Side-chain changes in a minibinder against a Ruegeria histidine kinase

The target was a histidine kinase from Ruegeria, possibly a single domain of it.

Target sequence: MATENTMTRDQMQSEALVIKSLLNATMALRNAPDPNDEAILLIEMAHQRSAKLNAALDAVNSQPSAT

Starting binder sequence: SIEKAKKLKEDFANALQAFIDAPKFSPDKLENVLDALRDFVIYAGKYVLTAEELVKELEEFKSFVENKEGLSKAKRVVILAAINEMIESTKANA

Backbone model:
């Protein structure tokens, strides 16, 4: 109870779904006739959320005292 | 509790409106939309709503976004992608 900065299992599953949705949106925007910066931003957001998800998984493996 | 689910739904609706109303594609506002959607779906799906009820709620938001005038393609695509993933996941777990 001393640390509240880990994700629950449900939150980790939902993060995976959010990452998938960002990448699906990226693929849909890639087919537009003009390139746009939004597709790049969506990739960056997916990357950042993936890093957070990995950190949450590390916290589960390392006990609740991790970041 | 029903009150927490209602608040989370309102938080999602407010975050969504702020992202839609922003003059540009705001990554920070999009992050808020995604976080609020995630929190609403997790809590309501676990404690308050059946899968069918949650899908109905999500389909109402989907219809709102599909019919919103003046919404850029990028905003519409990302919002609908997120809502559709949550709908499909909810149906798969029903």
């Amino acid at each position: 109870m001393a640390t509240e900065n880990t994700m629950t299992r449900d939150q980790m599953q939902s993060e995976a779904l959010v990452i998938k949705s960002l990448l699906n949106a990226t693929m849909a925007l890639r087919n537009a006739p003009d390139p746009n910066d939004e597709a790049i931003l969506l990739i960056e957001m997916a990357h950042q959320r993936s890093a957070k998800l990995n950190a949450a998984l590390d916290a589960v493996n390392s006990q609740p005292s991790a970041t | 509790s029903i009150e927490k689910a209602k608040k989370l739904k309102e938080d999602f609706a407010n975050a969504l409106q702020a992202f839609i109303d922003a003059p540009k594609f705001s990554p920070d506002k999009l992050e808020n939309v995604l976080d609020a959607l995630r929190d609403f779906v997790i809590y309501a799906g676990k404690y308050v709503l059946t899968a069918e009820e949650l899908v109905k709620e999500l389909e109402e938001f989907k219809s709102f976004v599909e019919n919103k005038e003046g919404l850029s393609k990028a905003k519409r695509v990302v919002i609908l992608a997120a809502i559709n993933e949550m709908i499909e996941s909810t149906k798969a777990n029903a």

All structures and binding outcomes were computed, and none was tested experimentally.

(1) Two changes, R38M and A74L, were made to the starting binder, and the predicted outcome for binding was a decline. In helix 2, Met38 gained contact with target Val18 but gave up the arginine's salt bridge to target Glu15. In helix 4, Leu74 met target Leu29 and Glu38, as alanine had. Neither change could be blamed individually, and the starting design remained the incumbent.

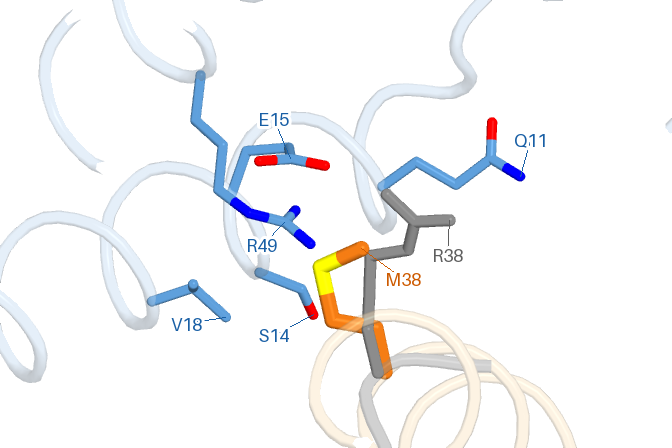
R38M near target Ser14, Glu15, Val18 and Arg49, with the old side chain gray, the new one orange and target residues blue. Dashes in these pictures mark polar contacts in a single prediction; the description keeps to bonds found in a majority of the models.

(2) Following F25I, the binder was predicted to bind less tightly than the incumbent. Phe25, in a binder loop, had rested against target Glu38 and Leu42, whereas the variant could not be placed reliably. The smaller, branched isoleucine probably could not replace the broad aromatic surface.

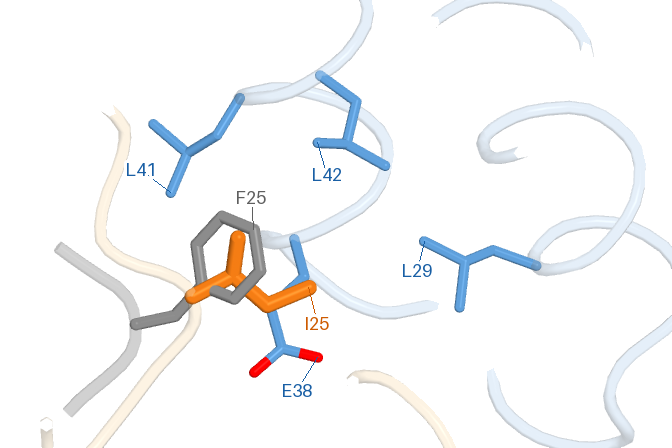
F25I beside target Leu29, Glu38, Leu41 and Leu42.

(3) The net result of F25A with P27K was far poorer predicted binding. The changes removed both the loop's aromatic ring and the helix 2 proline that had touched target Leu41, and no dependable pose emerged. Loss of nonpolar contact around target Leu41 and Leu42 was a plausible cause.

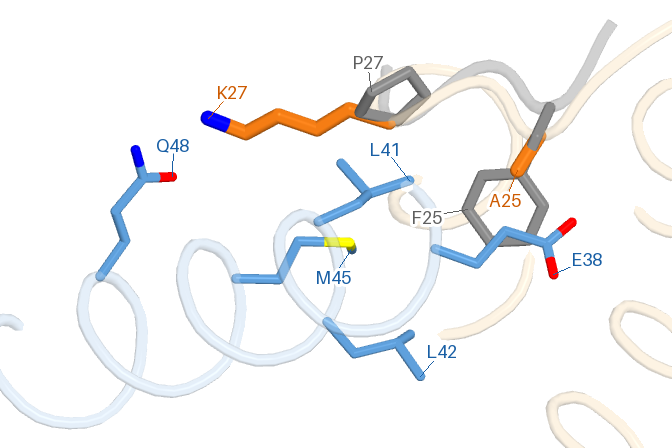
F25A and P27K with target Glu38, Leu41, Leu42 and Met45.

(4) Computationally, the variant carrying S89W bound comparably to the incumbent and was not retained. In helix 4, Trp89 kept the serine's contact with target Leu17 and also reached target Gln13, but binder Met86 lost its contact with that same leucine. The gain and loss may have cancelled.

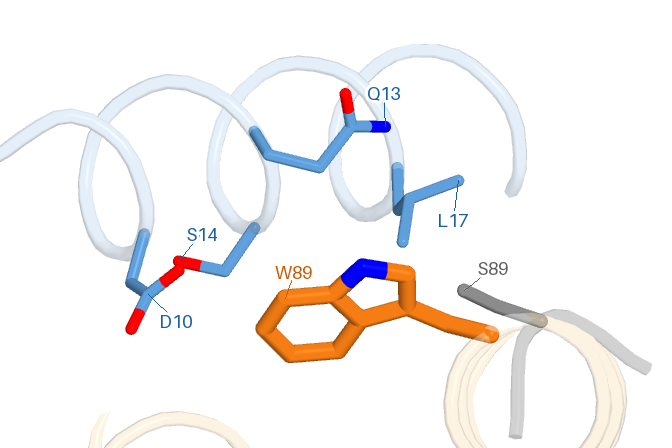
S89W near target Gln13, Ser14 and Leu17.

(5) The changes E31Q and E85D were introduced, and predicted binding declined. In helix 2, Glu31 had touched target Met45 and paired with target Arg49. In helix 4, Glu85 had formed a salt bridge to target Lys20 and a hydrogen bond to target Asn24. The shorter aspartate may have fallen short of these partners, but the variant's placement was uncertain and the two effects were inseparable.

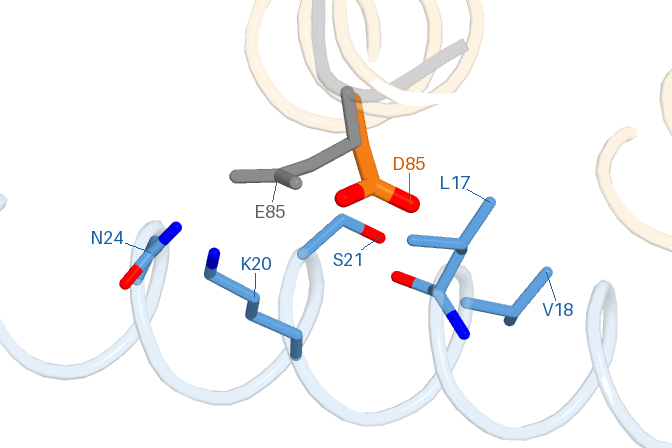
E85D, superimposed on the earlier design's pose, with target Lys20, Ser21 and Asn24.

(6) After V77A, the binder was expected to bind far less tightly. Val77 in helix 4 had lain against target Ala25 and Leu29, and trimming it left no well-defined binding arrangement. This suggested that the valine's methyl groups filled an important hydrophobic space.

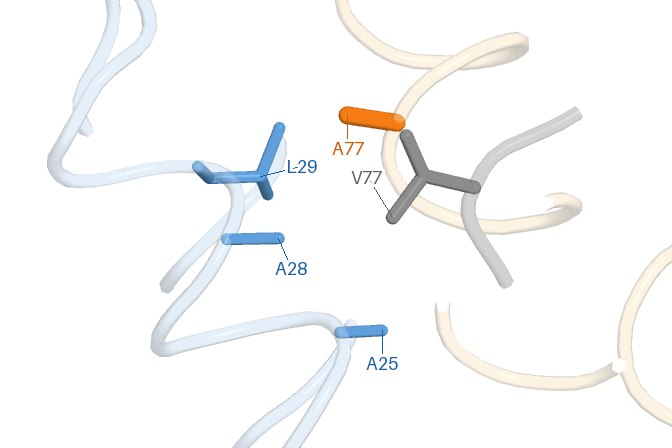
V77A facing target Ala25, Ala28 and Leu29.

(7) For M86F, the result was improved predicted binding. Met86 in helix 4 had touched only target Leu17, whereas Phe86 reached target Ser14, Leu17 and Val18. The rigid ring probably covered this part of the target helix more fully than the flexible methionine. This variant became the incumbent.

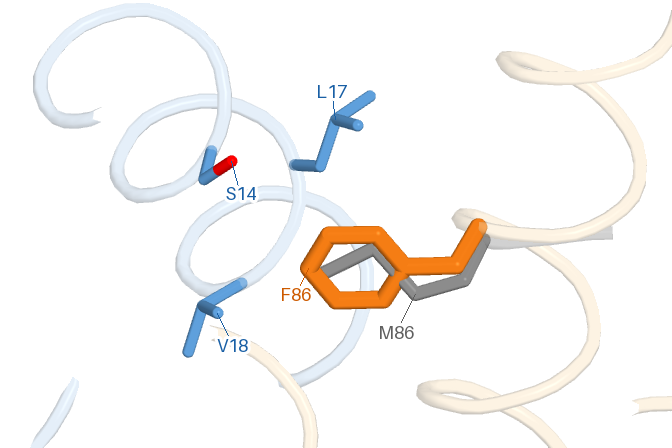
M86F with target Ser14, Leu17 and Val18.

(8) In the calculations, the variant carrying D35F and V78I bound very unfavorably compared with the incumbent. Asp35 in helix 2 had formed a salt bridge with target Arg49, and Val78 in helix 4 had fitted against target Ala25 and Leu42. No trustworthy pose was obtained; a lost charge pair, crowding or both could have been responsible.

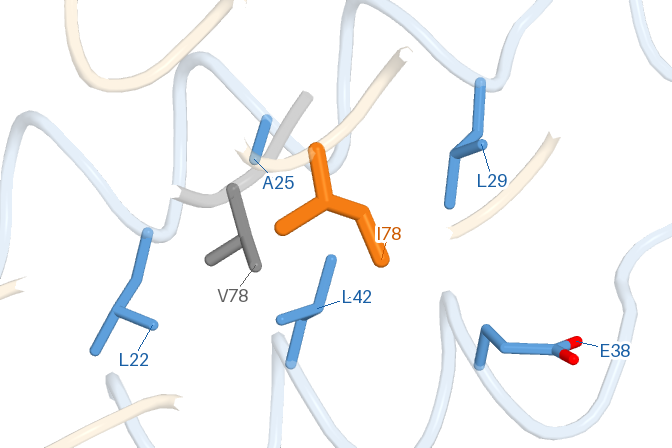
V78I among target Leu22, Ala25, Leu29 and Leu42.

(9) The binder received L30I and S89Y, and the predicted outcome was a large decline. Ile30 in helix 2 still touched target Met45, and Tyr89 still touched target Leu17. However, the binder shifted, separating its Ile42 from target Asp10 and Gln11 and breaking the salt bridge from its Lys46 to target Asp10. Altered side-chain shape thus appeared to cost contacts elsewhere.

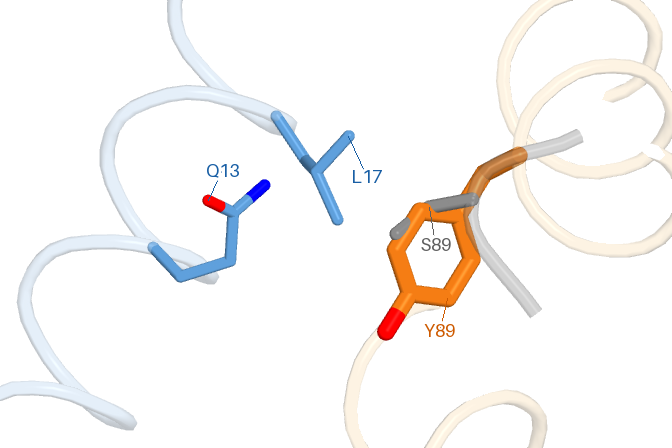
S89Y beside target Gln13 and Leu17.

(10) Following L30H and E31G, modelled binding was far weaker. Both original helix 2 residues had contacted target Met45, with Glu31 also pairing with target Arg49, and the variant had no reliable placement. Histidine's polarity may have suited the methionine poorly, while glycine offered no side chain and may have loosened the helix.

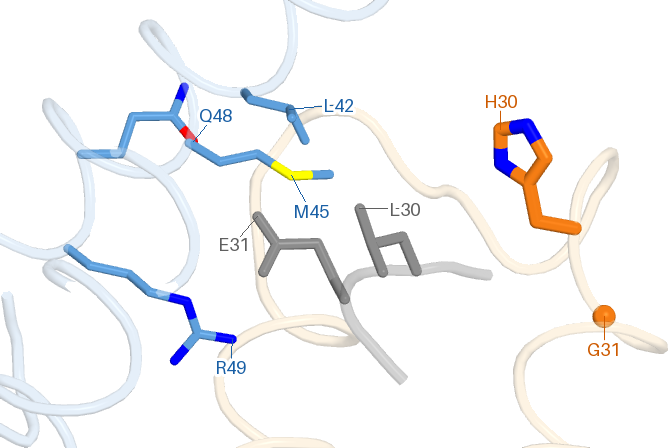
L30H and E31G, superimposed on the earlier design's pose, with target Met45 and Arg49.

(11) The net effect of F86G was far poorer predicted binding. Removing the ring that had covered target Ser14, Leu17 and Val18 left the complex poorly defined. Together with variant 7, this pointed to a need for hydrophobic bulk here, although glycine may also have destabilized helix 4.

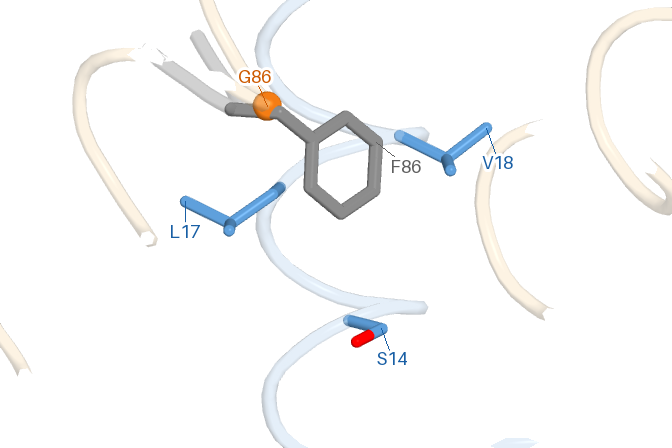
F86G, superimposed on the earlier design's pose, with target Ser14, Leu17 and Val18.

(12) Computationally, the variant carrying V78I alone bound much less favorably than the incumbent. Ile78 kept target Ala25 and Leu42 and added target Leu29, but binder Phe25 lost target Leu42 and binder Ala81 lost target Ser21. The extra carbon probably wedged apart a closely fitted region. This change could by itself have accounted for the decline in variant 8.

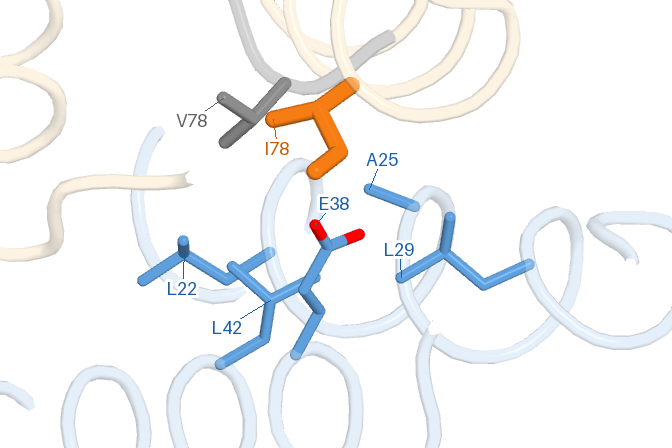
V78I with target Ala25, Leu29, Glu38 and Leu42.

(13) The changes P27G and L34F were made in helix 2, and predicted binding declined sharply. Gly27 only grazed target Leu41 and Met45. Phe34 kept the leucine's contacts with target Val18 and Leu22 but exchanged target Arg49 for Ser21. Binder Ile42 lost target Asp10 and Gln11, and binder Val77 lost target Ala25, suggesting that the helices no longer seated as closely.

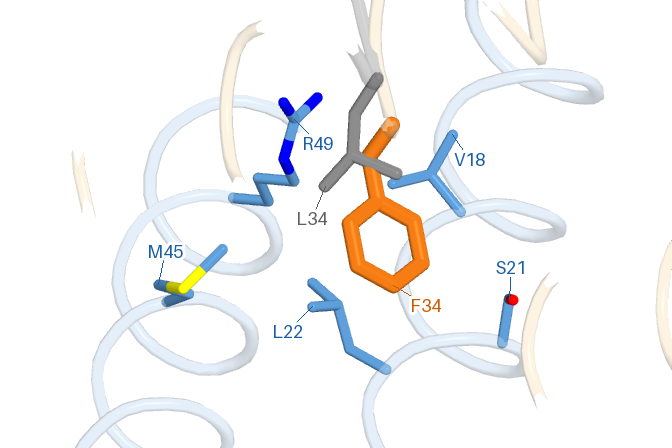
L34F among target Val18, Ser21, Leu22 and Arg49.

(14) With E31N and K73F, the binder was predicted to bind more tightly. Asn31 stayed against target Met45 and replaced the salt bridge to target Arg49 with a hydrogen bond. In helix 4, Lys73 had merely brushed target Ala32, whereas Phe73 lay against target Leu29. The added hydrophobic contact may have helped, although neither change was tested alone. Both entered the incumbent.

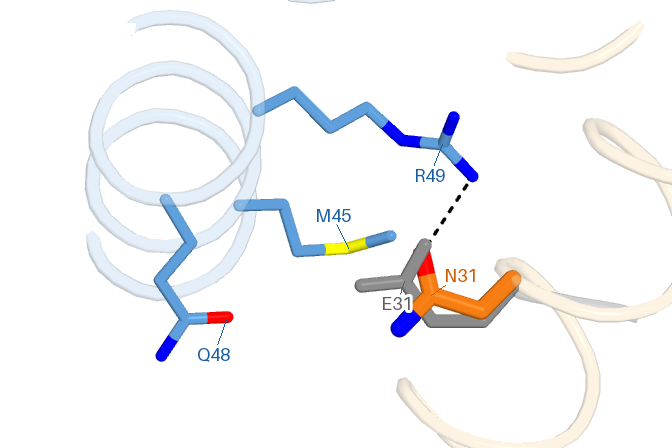
E31N near target Met45, Gln48 and Arg49.

(15) For L34Y with F86L, the result was far poorer predicted binding. Tyr34 added target Met45 to the leucine's contacts, but binder Asn31 lost its own contact with that methionine. Leu86 scarcely reached target Leu17 and no longer covered target Ser14 or Val18. One site may have been overfilled and the other underfilled.

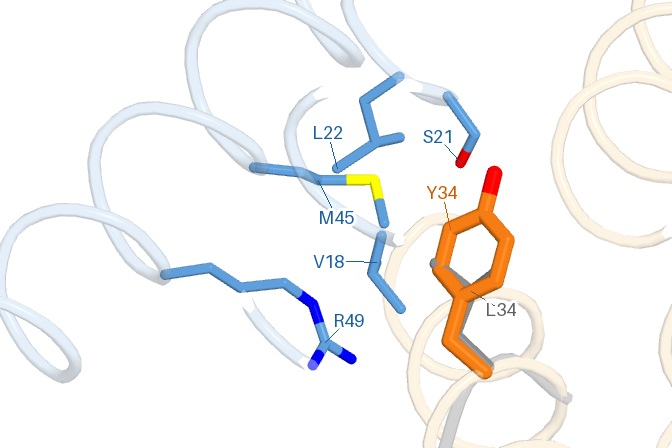
L34Y with target Val18, Leu22, Met45 and Arg49.

(16) As modelled, the variant carrying D35Q and R38N bound unfavorably compared with the incumbent. Gln35 lost the salt bridge to target Arg49 and found no lasting partner. Asn38 hydrogen-bonded to target Ser14 but lacked the bridge to target Glu15. Neutralizing both positions also removed nearby like charges, which apparently did not offset the lost attraction.

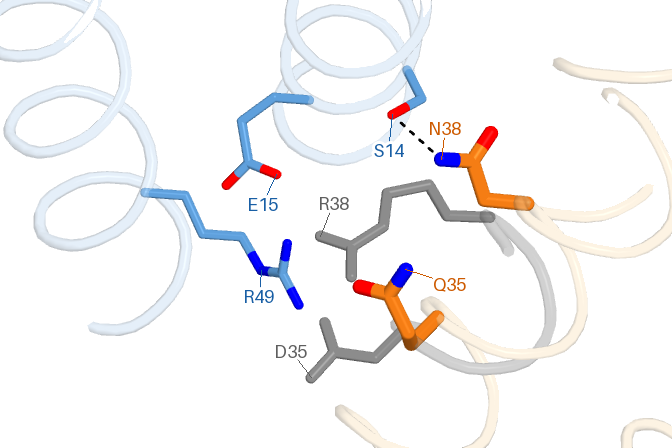
D35Q and R38N beside target Ser14, Glu15 and Arg49.

(17) The changes R38E and T50S were introduced, and the predicted outcome was an improvement. Binder Glu38 hydrogen-bonded to target Ser14 and the backbone of target Glu15, and touched target Val18. These contacts, with relief of the arginine's repulsion from target Arg49, may have outweighed trading a salt bridge for a like charge near target Glu15. Binder loop position 50 made no persistent target contact before or after, so the contacts could not explain any contribution from it. Both changes were carried forward.

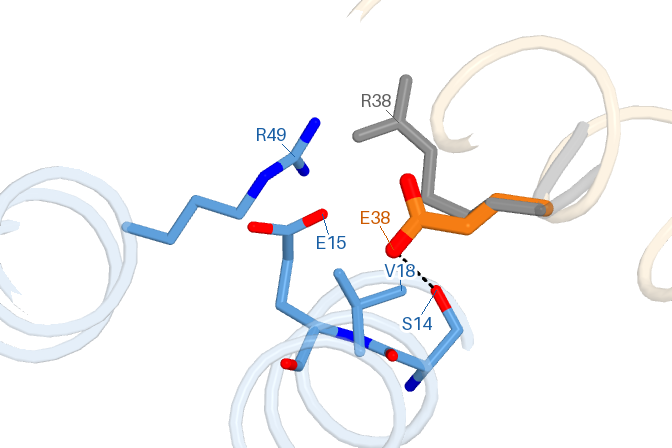
R38E with target Ser14, Glu15, Val18 and Arg49.

(18) Following L30I and E85K, the binder was expected to bind less tightly than the incumbent. Ile30 retained target Met45. Lys85 touched target Leu17 but lost the glutamate's contacts with target Lys20, Ser21 and Asn24, and placed a positive charge near the target lysine. Repulsion was a plausible cause, although L30I may have contributed.

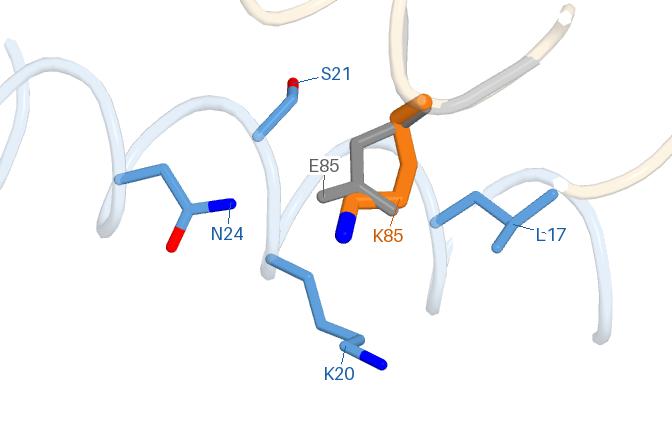
E85K near target Leu17, Lys20, Ser21 and Asn24.

The best design was variant 17, which carried E31N, R38E, T50S, K73F and M86F. Its predicted binding was far better than that of the starting binder, and its interface was modelled with confidence.

Final binder sequence: SIEKAKKLKEDFANALQAFIDAPKFSPDKLNNVLDALEDFVIYAGKYVLSAEELVKELEEFKSFVENKEGLSFAKRVVILAAINEFIESTKANA

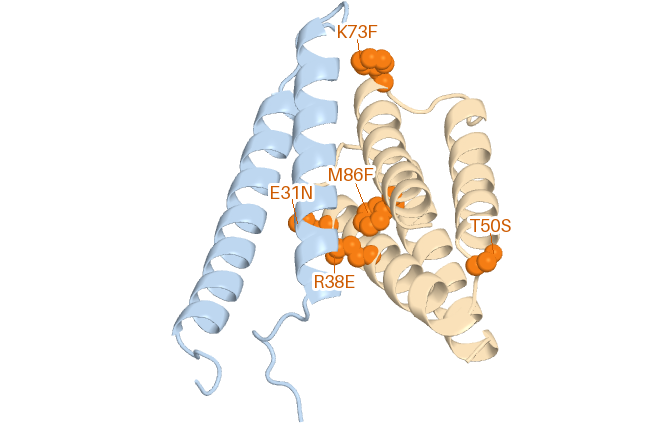
The whole final complex, with the target pale blue, the binder pale orange and side chains that differ from the start as orange spheres.

Overall, the predictions favored closely fitted hydrophobic contacts from binder helices 2 and 4 and the loop residue at position 25. Phenylalanine was preferred at 25, against target Glu38 and Leu42, and at 86, against target Ser14, Leu17 and Val18. Valine suited both 77 and 78, around target Ala25. Paired changes gave less direct support for nonpolar Pro27, Leu30, Leu34 and Phe73, facing target Leu41, Met45, Leu22 and Leu29, respectively.

The favored polar residues, also inferred from paired changes, were binder Asn31 and Asp35 at target Arg49, binder Glu38 at target Ser14, and binder Glu85 at target Lys20 and Asn24. The best design also kept binder Ile42 and Lys46 against target Asp10. The predictions disfavored smaller side chains at binder positions 25, 77 and 86 and extra bulk at 78. With less certainty, they also disfavored aromatic rings at 34, glycine at 27 or 31, replacement of Leu30 or Asp35, and a shortened or positively charged side chain at 85.